Mutating an antibody Fv against ribosome hibernation promoting factor

The target is bacterial ribosome hibernation promoting factor.

Target sequence: MKFQVIGKNIKLTDAIKGHLDNKINKIFPNADESTGVRISLCVKKNRHIADVTIKTNGVTLHACDETEDLYTSMDGVLKKIEKHLKKHKARAQDLKIKSGFEIKKMSAD

Starting Fv, numbered sequentially along each chain (H: marks heavy, L: light, and target residues have no prefix): VH: QVQLVQSGAEVKKPGSSVKVSCKASGYTFTDHAMHWVRQAPGQGLEWIGWIDTEMDYSEYNEKFKGKATITADESTNTAYMELSSLRSEDTAVYYCARDNDGSGLDYWGQGTLVTVSS VL: DIQMTQSPSTLSASVGDRVTITCRSSQSLRSRFGNNRLEWYQQKPGKAPKLLIYKASNLQSGVPARFSGSGSGTEFTLTISSLQPDDFATYYCFQFLSLTGTFGQGTKVEVK

Backbone model:
Amino acid sequence: MKFQVIGKNIKLTDAIKGHLDNKINKIFPNADESTGVRISLCVKKNRHIADVTIKTNGVTLHACDETEDLYTSMDGVLKKIEKHLKKHKARAQDLKIKSGFEIKKMSAD
Amino acid sequence: QVQLVQSGAEVKKPGSSVKVSCKASGYTFTDHAMHWVRQAPGQGLEWIGWIDTEMDYSEYNEKFKGKATITADESTNTAYMELSSLRSEDTAVYYCARDNDGSGLDYWGQGTLVTVSS
Amino acid sequence: DIQMTQSPSTLSASVGDRVTITCRSSQSLRSRFGNNRLEWYQQKPGKAPKLLIYKASNLQSGVPARFSGSGSGTEFTLTISSLQPDDFATYYCFQFLSLTGTFGQGTKVEVK
Repeated sequence: MKFQVIGKNIKLTDAIKGHLDNKINKIFPNADESTGVRISLCVKKNRHIADVTIKTNGVTLHACDETEDLYTSMDGVLKKIEKHLKKHKARAQDLKIKSGFEIKKMSAD
Repeated sequence: QVQLVQSGAEVKKPGSSVKVSCKASGYTFTDHAMHWVRQAPGQGLEWIGWIDTEMDYSEYNEKFKGKATITADESTNTAYMELSSLRSEDTAVYYCARDNDGSGLDYWGQGTLVTVSS
Repeated sequence: DIQMTQSPSTLSASVGDRVTITCRSSQSLRSRFGNNRLEWYQQKPGKAPKLLIYKASNLQSGVPARFSGSGSGTEFTLTISSLQPDDFATYYCFQFLSLTGTFGQGTKVEVK
């Protein structure tokens, strides 16, 4: 797994990195080098924004979450990614049965 | 000179609560997470939980969820650990320890003995 | 939760001996940021623990060079190359890879 975390107006502490590492490992326990994860964390006043892009098996998934608490935003965005993965897996199987073509889905929120 | 100074020993009855303080000096309080660790007499070290002092976020050992509350007051550079519903098996020395941003718990408080007896 | 198991629980040794303590984790302690999140602590009776090793193999400032750490993933070793009188103590491994930390049960190093 290729894994990158970027911060804007925030210090990326060991605690923040460890939290993300733990949550990502639970979502992708057996990910290989074909999976890429990019996380962007941004703080503007009391707005804590977590943005995640995941590239896996030829698919790109995107989610964003914003709250007044950084850890809540990180947990929220990763929960959205789990939901999108479940939807993507089900849809990809349906399309393989009918036509054998691949559909990429981009999600906000 | 980094220093962590804990509140004094406490004697408590079963069912009561205790709040132990840990006053930090010699460094920027919000740059370092704070951990709480206990040691019952003759026993090993047991991790209770930690707090991100910048973000005011805490996590706990599953055993201590609902029993321990870890907080921090950045205006006084003080971390707190409160235990509720005390039982005799909560008798232990309680330590605070500074996290050096992932490079270990490099400074420890002197320990606070909490004795729970009827 | 990540479980940590130390061996042996007690070790009898003489000054000058090479001492080896093993710590095993129920999960890999390797972070995505390239570090093994394993630390070693020394504790003497009535004293707070003292950090010896962080990130599996980095010697903390002020710790004698006879102490070393090695290992990765799920198996880690603390080695004292030539035991000194000051080294009779209890040793703990500690992980903080995930949301929560875990100490090993400890290894007491005693005079033979």

Every structure here is a prediction, and every binding outcome is inferred from those structures rather than measured.

Design 1. If L:L99M is applied to the starting Fv, our first reference, binding is predicted to go up. In CDR-L3, L:Leu99 packs against His19 on a target helix. L:Met99 keeps that contact and also reaches Ala15 and Gly18. These small residues leave a shallow patch on the helix, which the longer, flexible methionine probably covers better than branched leucine. This design becomes the reference.

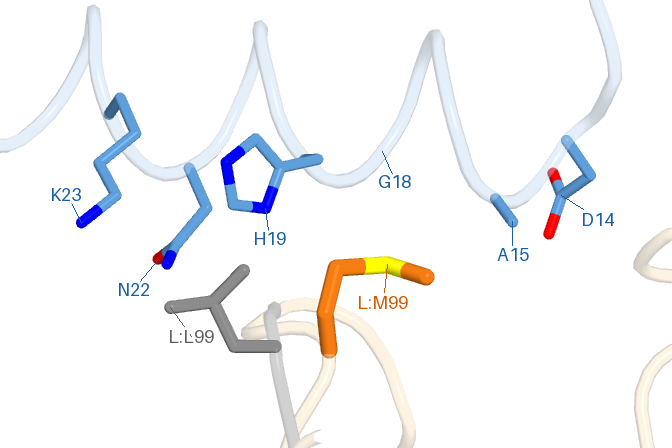
L:L99M is shown near Ala15, Gly18 and His19, with the old side chain in gray, the new one in orange and target residues in blue. In every panel, a dashed line is a polar contact in that particular model; only those that persist from model to model count as bonds in the text.

Design 2. H:D52W, H:Y57V and H:E59S together face the reference, and the predicted advantage goes to the reference by a wide margin. All three lie in CDR-H2. Before the change, H:Asp52 hydrogen bonds to Tyr71 and packs against it, H:Tyr57 rests on His19 and Tyr71, and H:Glu59 only grazes His19. The variant has no reliably predicted pose, so its contacts cannot be read. Tryptophan may crowd the site and valine may leave a gap, but no single mutation can be blamed. All three are dropped.

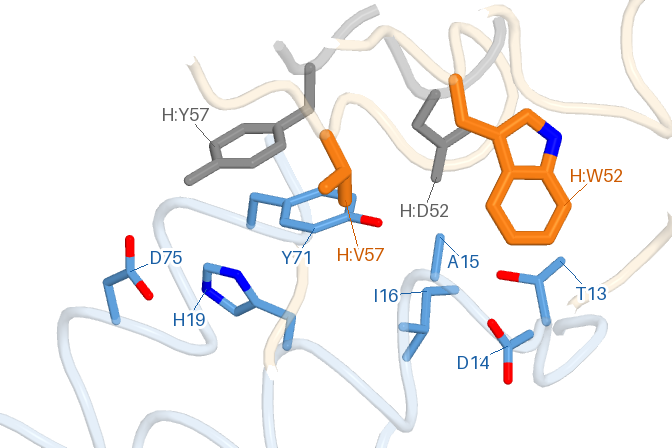
H:D52W and H:Y57V are laid onto the reference pose, near Ala15, His19 and Tyr71.

Design 3. The predicted effect of L:R32L on binding is positive. In CDR-L1, L:Arg32 makes a salt bridge with Asp21 and a hydrogen bond to Asn25, while packing on Met1, Phe3 and Asp21. L:Leu32 gives up those polar side-chain contacts, but keeps the packing and the backbone hydrogen bond to Asp21, and adds packing on Ile24 and Asn25. Elsewhere, H:Asp52 gains contact with Ala15, and L:Ser98 loses a backbone hydrogen bond to Asn22. Met1, Phe3 and Ile24 form a hydrophobic patch, and fitting it snugly seems worth more than the salt bridge. The mutation is carried forward.

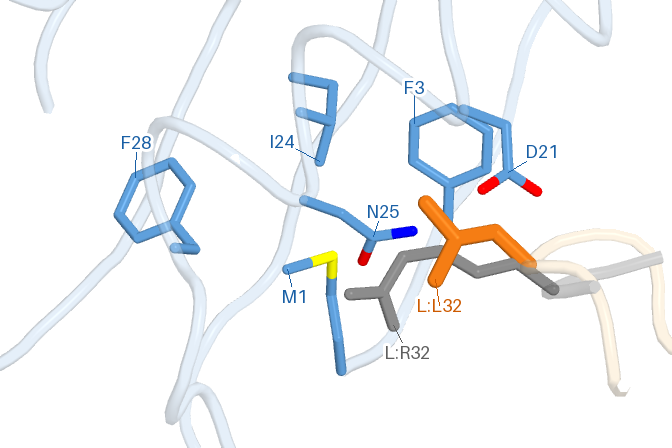
L:R32L is shown among Met1, Phe3, Asp21, Ile24 and Asn25.

Design 4. H:M55R yields a binder predicted to grip the target far more firmly than the reference does. In CDR-H2, H:Met55 packs on Leu70 and Tyr71. H:Arg55 keeps both contacts and adds a hydrogen bond to His48. Arginine can lay its hydrocarbon stem against nonpolar neighbors while its guanidinium tip reaches a polar partner, which plausibly explains the gain. This is the new reference.

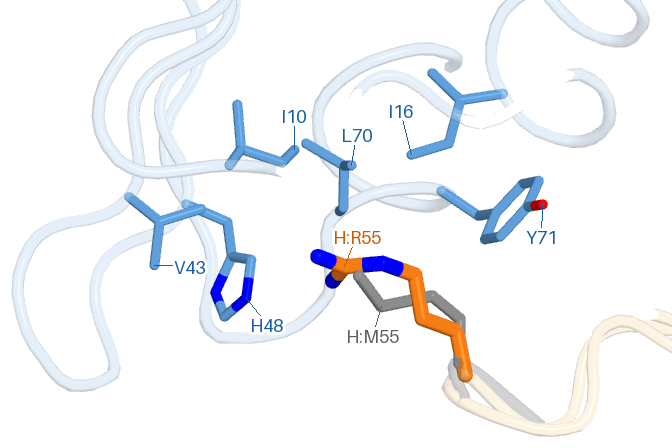
H:M55R is shown with His48, Leu70 and Tyr71.

Design 5. If H:D52S is applied, binding is expected to go down. H:Asp52 packs on Tyr71 and hydrogen bonds to it, whereas the shorter H:Ser52 makes no lasting contact with the target. The losses spread: H:Arg55 lets go of His48 and Leu70, and H:Asp31 loses a salt bridge with Lys11. Position 52 may therefore help set how the surrounding loop sits. The reference stays.

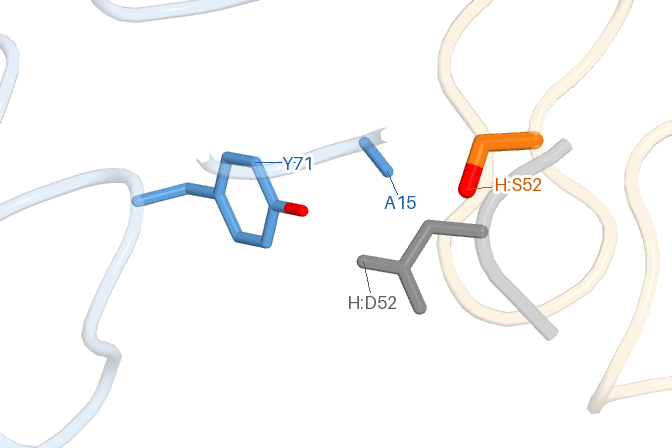
H:D52S is shown beside Ala15 and Tyr71.

Design 6. H:S58T against the reference is a tie in predicted binding. Neither serine nor threonine at this CDR-H2 position holds a steady contact with the target, so the extra methyl group has no obvious way to help. The mutation is not kept.

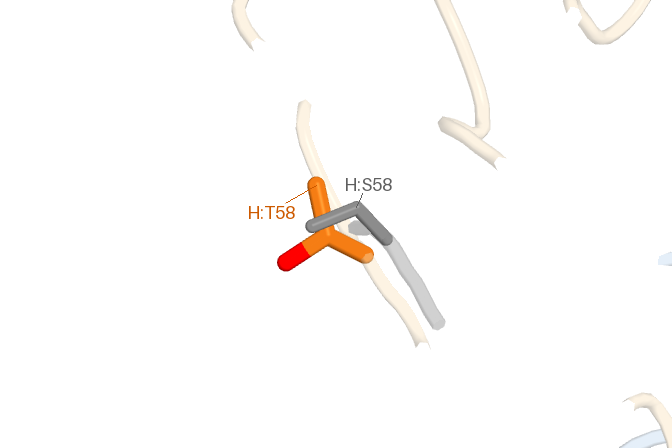
H:S58T is shown, with no target residue close enough to be drawn.

Design 7. The computed effect of H:Y57I on binding is negative. The ring of H:Tyr57 lies against His19 and Tyr71, and H:Ile57 keeps neither contact. H:Asp52 also stops packing on Tyr71, and the links from H:Arg55 to His48 and from H:Asp31 to Lys11 disappear. A shorter, beta-branched side chain may lack the reach to support this arrangement. Tyrosine remains.

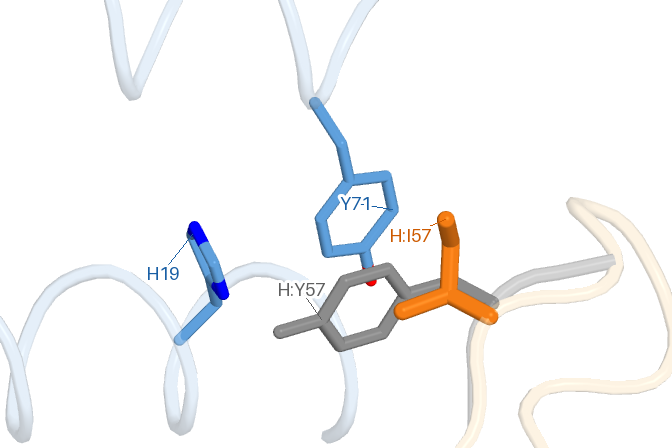
H:Y57I is shown next to His19 and Tyr71.

Design 8. H:R55K yields a binder expected to hold the target less firmly than the reference. H:Lys55 still packs on Leu70 and Tyr71, but the hydrogen bond to His48 is gone, as is the salt bridge between H:Asp31 and Lys11. Since lysine keeps the positive charge, arginine's advantage probably comes from the reach and hydrogen-bonding geometry of its tip. Arginine stays.

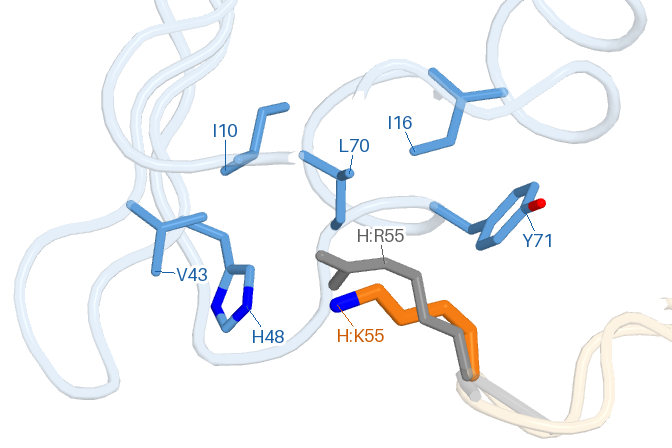
H:R55K is shown near His48, Leu70 and Tyr71.

Design 9. If L:L32P, L:F33Y and L:R37Y are applied together, predicted binding falls sharply. In the reference, these CDR-L1 residues are all engaged: L:Leu32 covers the hydrophobic patch, L:Phe33 packs on Phe3, Val5 and Lys17, and L:Arg37 forms a salt bridge with Asp14. The variant cannot be placed on the target with confidence. Proline restricts the backbone and lacks an amide hydrogen, tyrosine at 33 brings a hydroxyl to a largely nonpolar surface, and tyrosine at 37 removes a charge. Any of these could contribute, and none is kept.

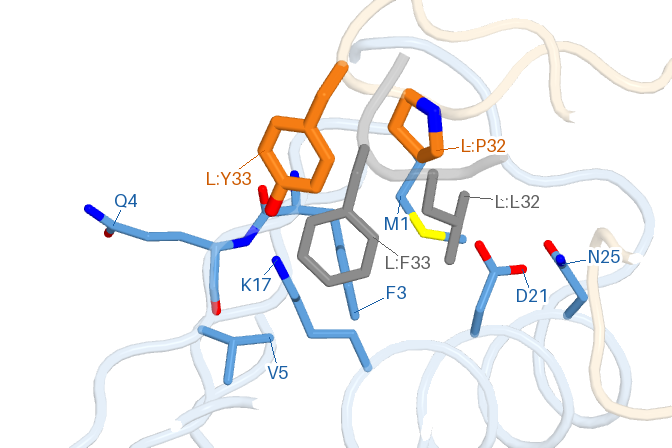
L:L32P and L:F33Y are laid onto the reference pose, near Met1, Phe3, Val5, Lys17 and Asp21.

Design 10. H:D52P, L:S31N and L:N35E together face the reference, and the predicted advantage goes to the variant. H:Pro52 only brushes Ala15 and gives up aspartate's contacts with Tyr71, which now hydrogen bonds to H:Glu54. In CDR-L1, L:Asn31 grazes Asp21 just as serine did. L:Asn35 had no steady partner, while L:Glu35 forms a salt bridge with Lys17, although it also sits near the like charge of Asp14.

The wider interface shifts too. Lys11 trades its salt bridge with H:Asp31 for one with H:Asp101, L:Lys55 comes close to the like charge of Lys17, and H:Arg55 loses His48 and Leu70. The new salt bridges, or a loop stiffened by proline, may outweigh these costs, but the credit cannot be divided among the mutations. Evidently neither aspartate at 52 nor the His48 bond is indispensable. All three mutations enter the reference.

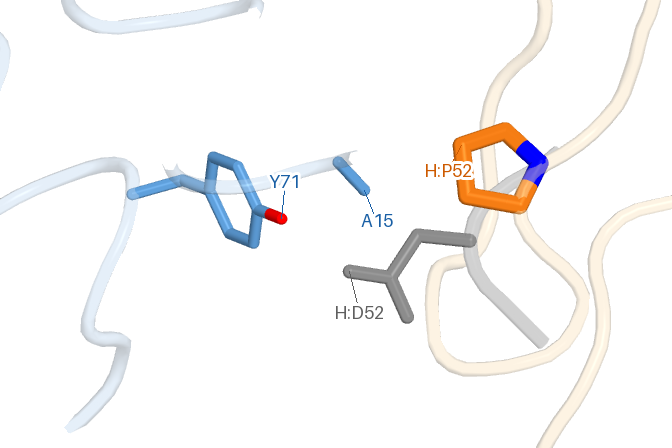
H:D52P is shown beside Ala15 and Tyr71.

Design 11. The predicted effect of L:L32M on binding is strongly negative. Like leucine, L:Met32 packs on Met1, Phe3, Asp21, Ile24 and Asn25 and keeps the backbone hydrogen bond to Asp21. L:Met99 even gains packing on Gly18 and His19. The contacts do not explain the drop. Leucine's compact, branched shape may suit the patch better than the flexible chains of methionine or arginine. Leucine is retained.

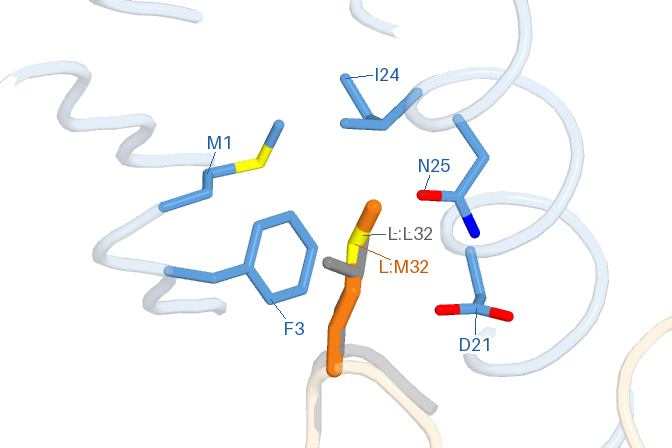
L:L32M is shown among Met1, Phe3, Asp21, Ile24 and Asn25.

Design 12. H:G102S yields a binder modelled to grip the target far less firmly than the reference. In CDR-H3, H:Gly102 hardly meets Asp14. H:Ser102 hydrogen bonds to Asp14 through both backbone and side chain, and also to Lys17. H:Trp50 and H:Asp99 gain packing on Asp14, and L:Met99 on Gly18. However, L:Leu32 loses its backbone hydrogen bond to Asp21 and its packing on Met1 and Asn25. Making room for serine may shift the Fv and loosen CDR-L1, so new hydrogen bonds need not mean a better design. Glycine stays.

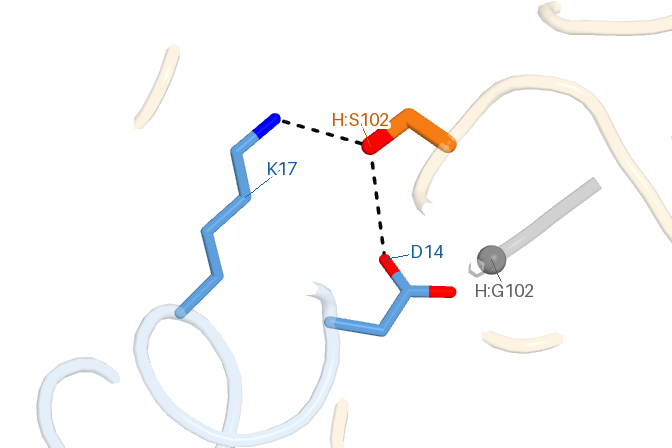
H:G102S is shown with Asp14 and Lys17.

Design 13. If H:Y57R is applied, binding is predicted to stay about flat. In the current reference, H:Tyr57 only skims His19 and Tyr71, and H:Arg57 makes similarly faint contact with Asp75. Isoleucine was costly when the tyrosine was well packed, but there now seems to be little to lose here. The reference is unchanged.

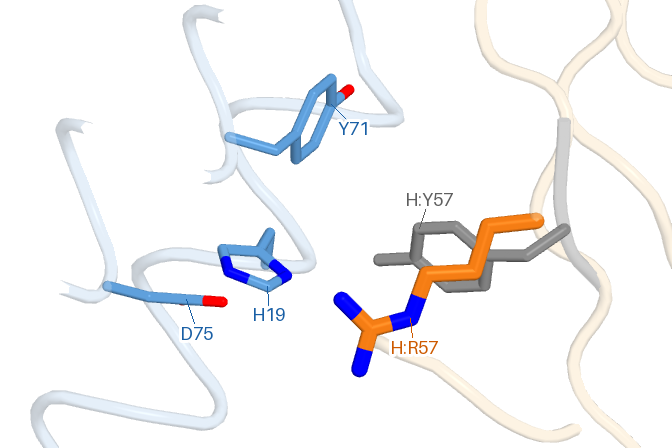
H:Y57R is shown near His19, Tyr71 and Asp75.

Design 14. H:P52V against the reference comes out roughly even in computed binding. H:Val52 packs on Ala15, which proline only brushes, but H:Glu54 loses its hydrogen bond to Tyr71. The two changes may offset each other, and proline's ring does not appear essential. Proline is kept.

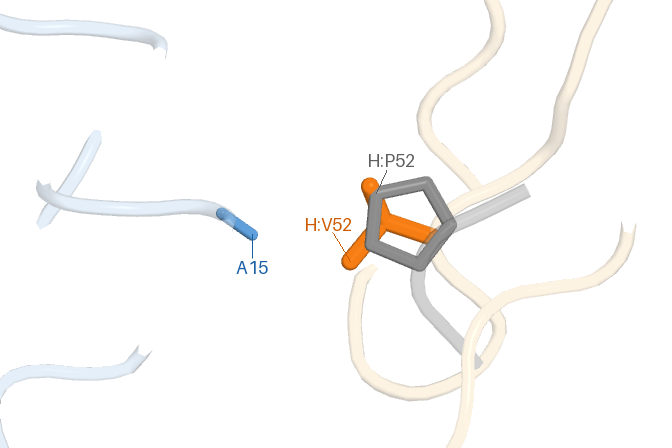
H:P52V is shown beside Ala15.

Design 15. The combined effect of H:R55N, L:L32R and L:E35N on predicted binding is negative and large. H:Asn55 packs on Tyr71 as arginine does. L:Arg32 restores the salt bridge with Asp21 and the hydrogen bond to Asn25, but loses packing on Ile24 and Asn25 and the backbone bond to Asp21. L:Asn35 gives up the salt bridge with Lys17.

Elsewhere, H:Asp101 parts from Lys11 and L:Phe33 from Val5. Like charges move apart around Asp14 and Lys17, and H:Tyr57 and L:Met99 gain packing on His19 and Gly18 respectively, but apparently none of this compensates. The result agrees with leucine's advantage in design 3, though the other two mutations may share the blame. None is kept.

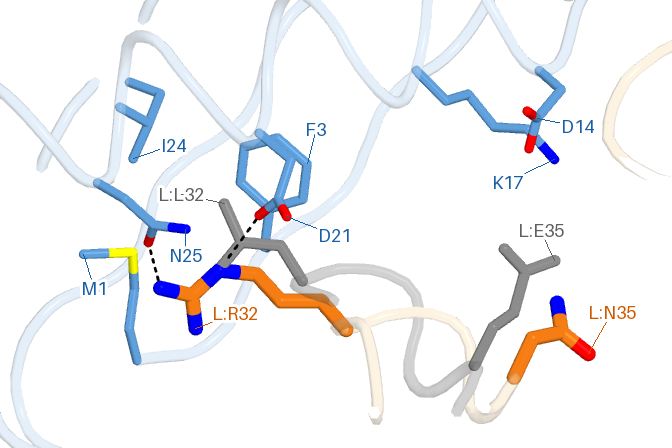
L:L32R and L:E35N are shown with Phe3, Asp14, Lys17, Asp21, Ile24 and Asn25.

The best overall is design 10, which carries H:D52P, H:M55R, L:S31N, L:R32L, L:N35E and L:L99M. It is predicted to bind far better than the starting Fv, with a confidently modelled interface.

Final sequence: VH: QVQLVQSGAEVKKPGSSVKVSCKASGYTFTDHAMHWVRQAPGQGLEWIGWIPTERDYSEYNEKFKGKATITADESTNTAYMELSSLRSEDTAVYYCARDNDGSGLDYWGQGTLVTVSS VL: DIQMTQSPSTLSASVGDRVTITCRSSQSLRNLFGENRLEWYQQKPGKAPKLLIYKASNLQSGVPARFSGSGSGTEFTLTISSLQPDDFATYYCFQFLSMTGTFGQGTKVEVK

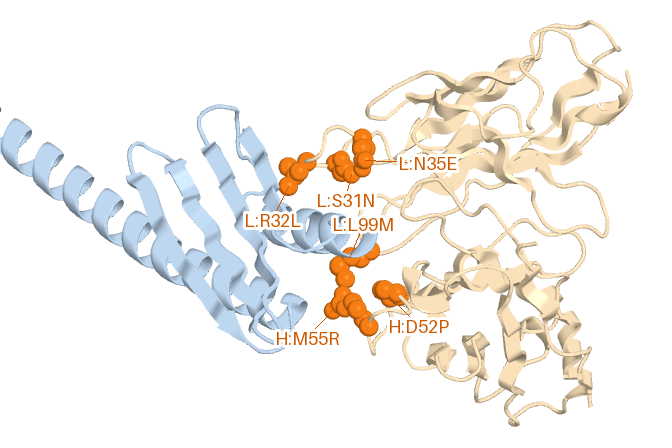
The final complex is shown with the target in pale blue, the binder in pale orange and the side chains that differ from the start as orange spheres.

For this target, the predictions favor a close hydrophobic fit from CDR-L1. Leucine at L:32 covers Met1, Phe3 and Ile24 while its backbone bonds to Asp21, and L:Phe33, never changed alone, lies on Phe3, Val5 and Lys17. Along the helix, H:Trp50 covers Ala15, and methionine is preferred to leucine at L:99, which rests on Asn22 in the final model. Beside Tyr71, arginine at H:55 beats methionine and lysine, although its His48 bond does not persist, and proline or valine serves at H:52. The favored model also pairs opposite charges: L:Arg37 with Asp14, L:Glu35 with Lys17 and H:Asp101 with Lys11.

The predictions argue against arginine or methionine at L:32 and against replacing glycine with serine at H:102. Serine at H:52 and isoleucine at H:57 also fare poorly where they remove packing on Tyr71. Above all, they favor keeping the CDR-L1 fit intact over adding polar contacts at its expense.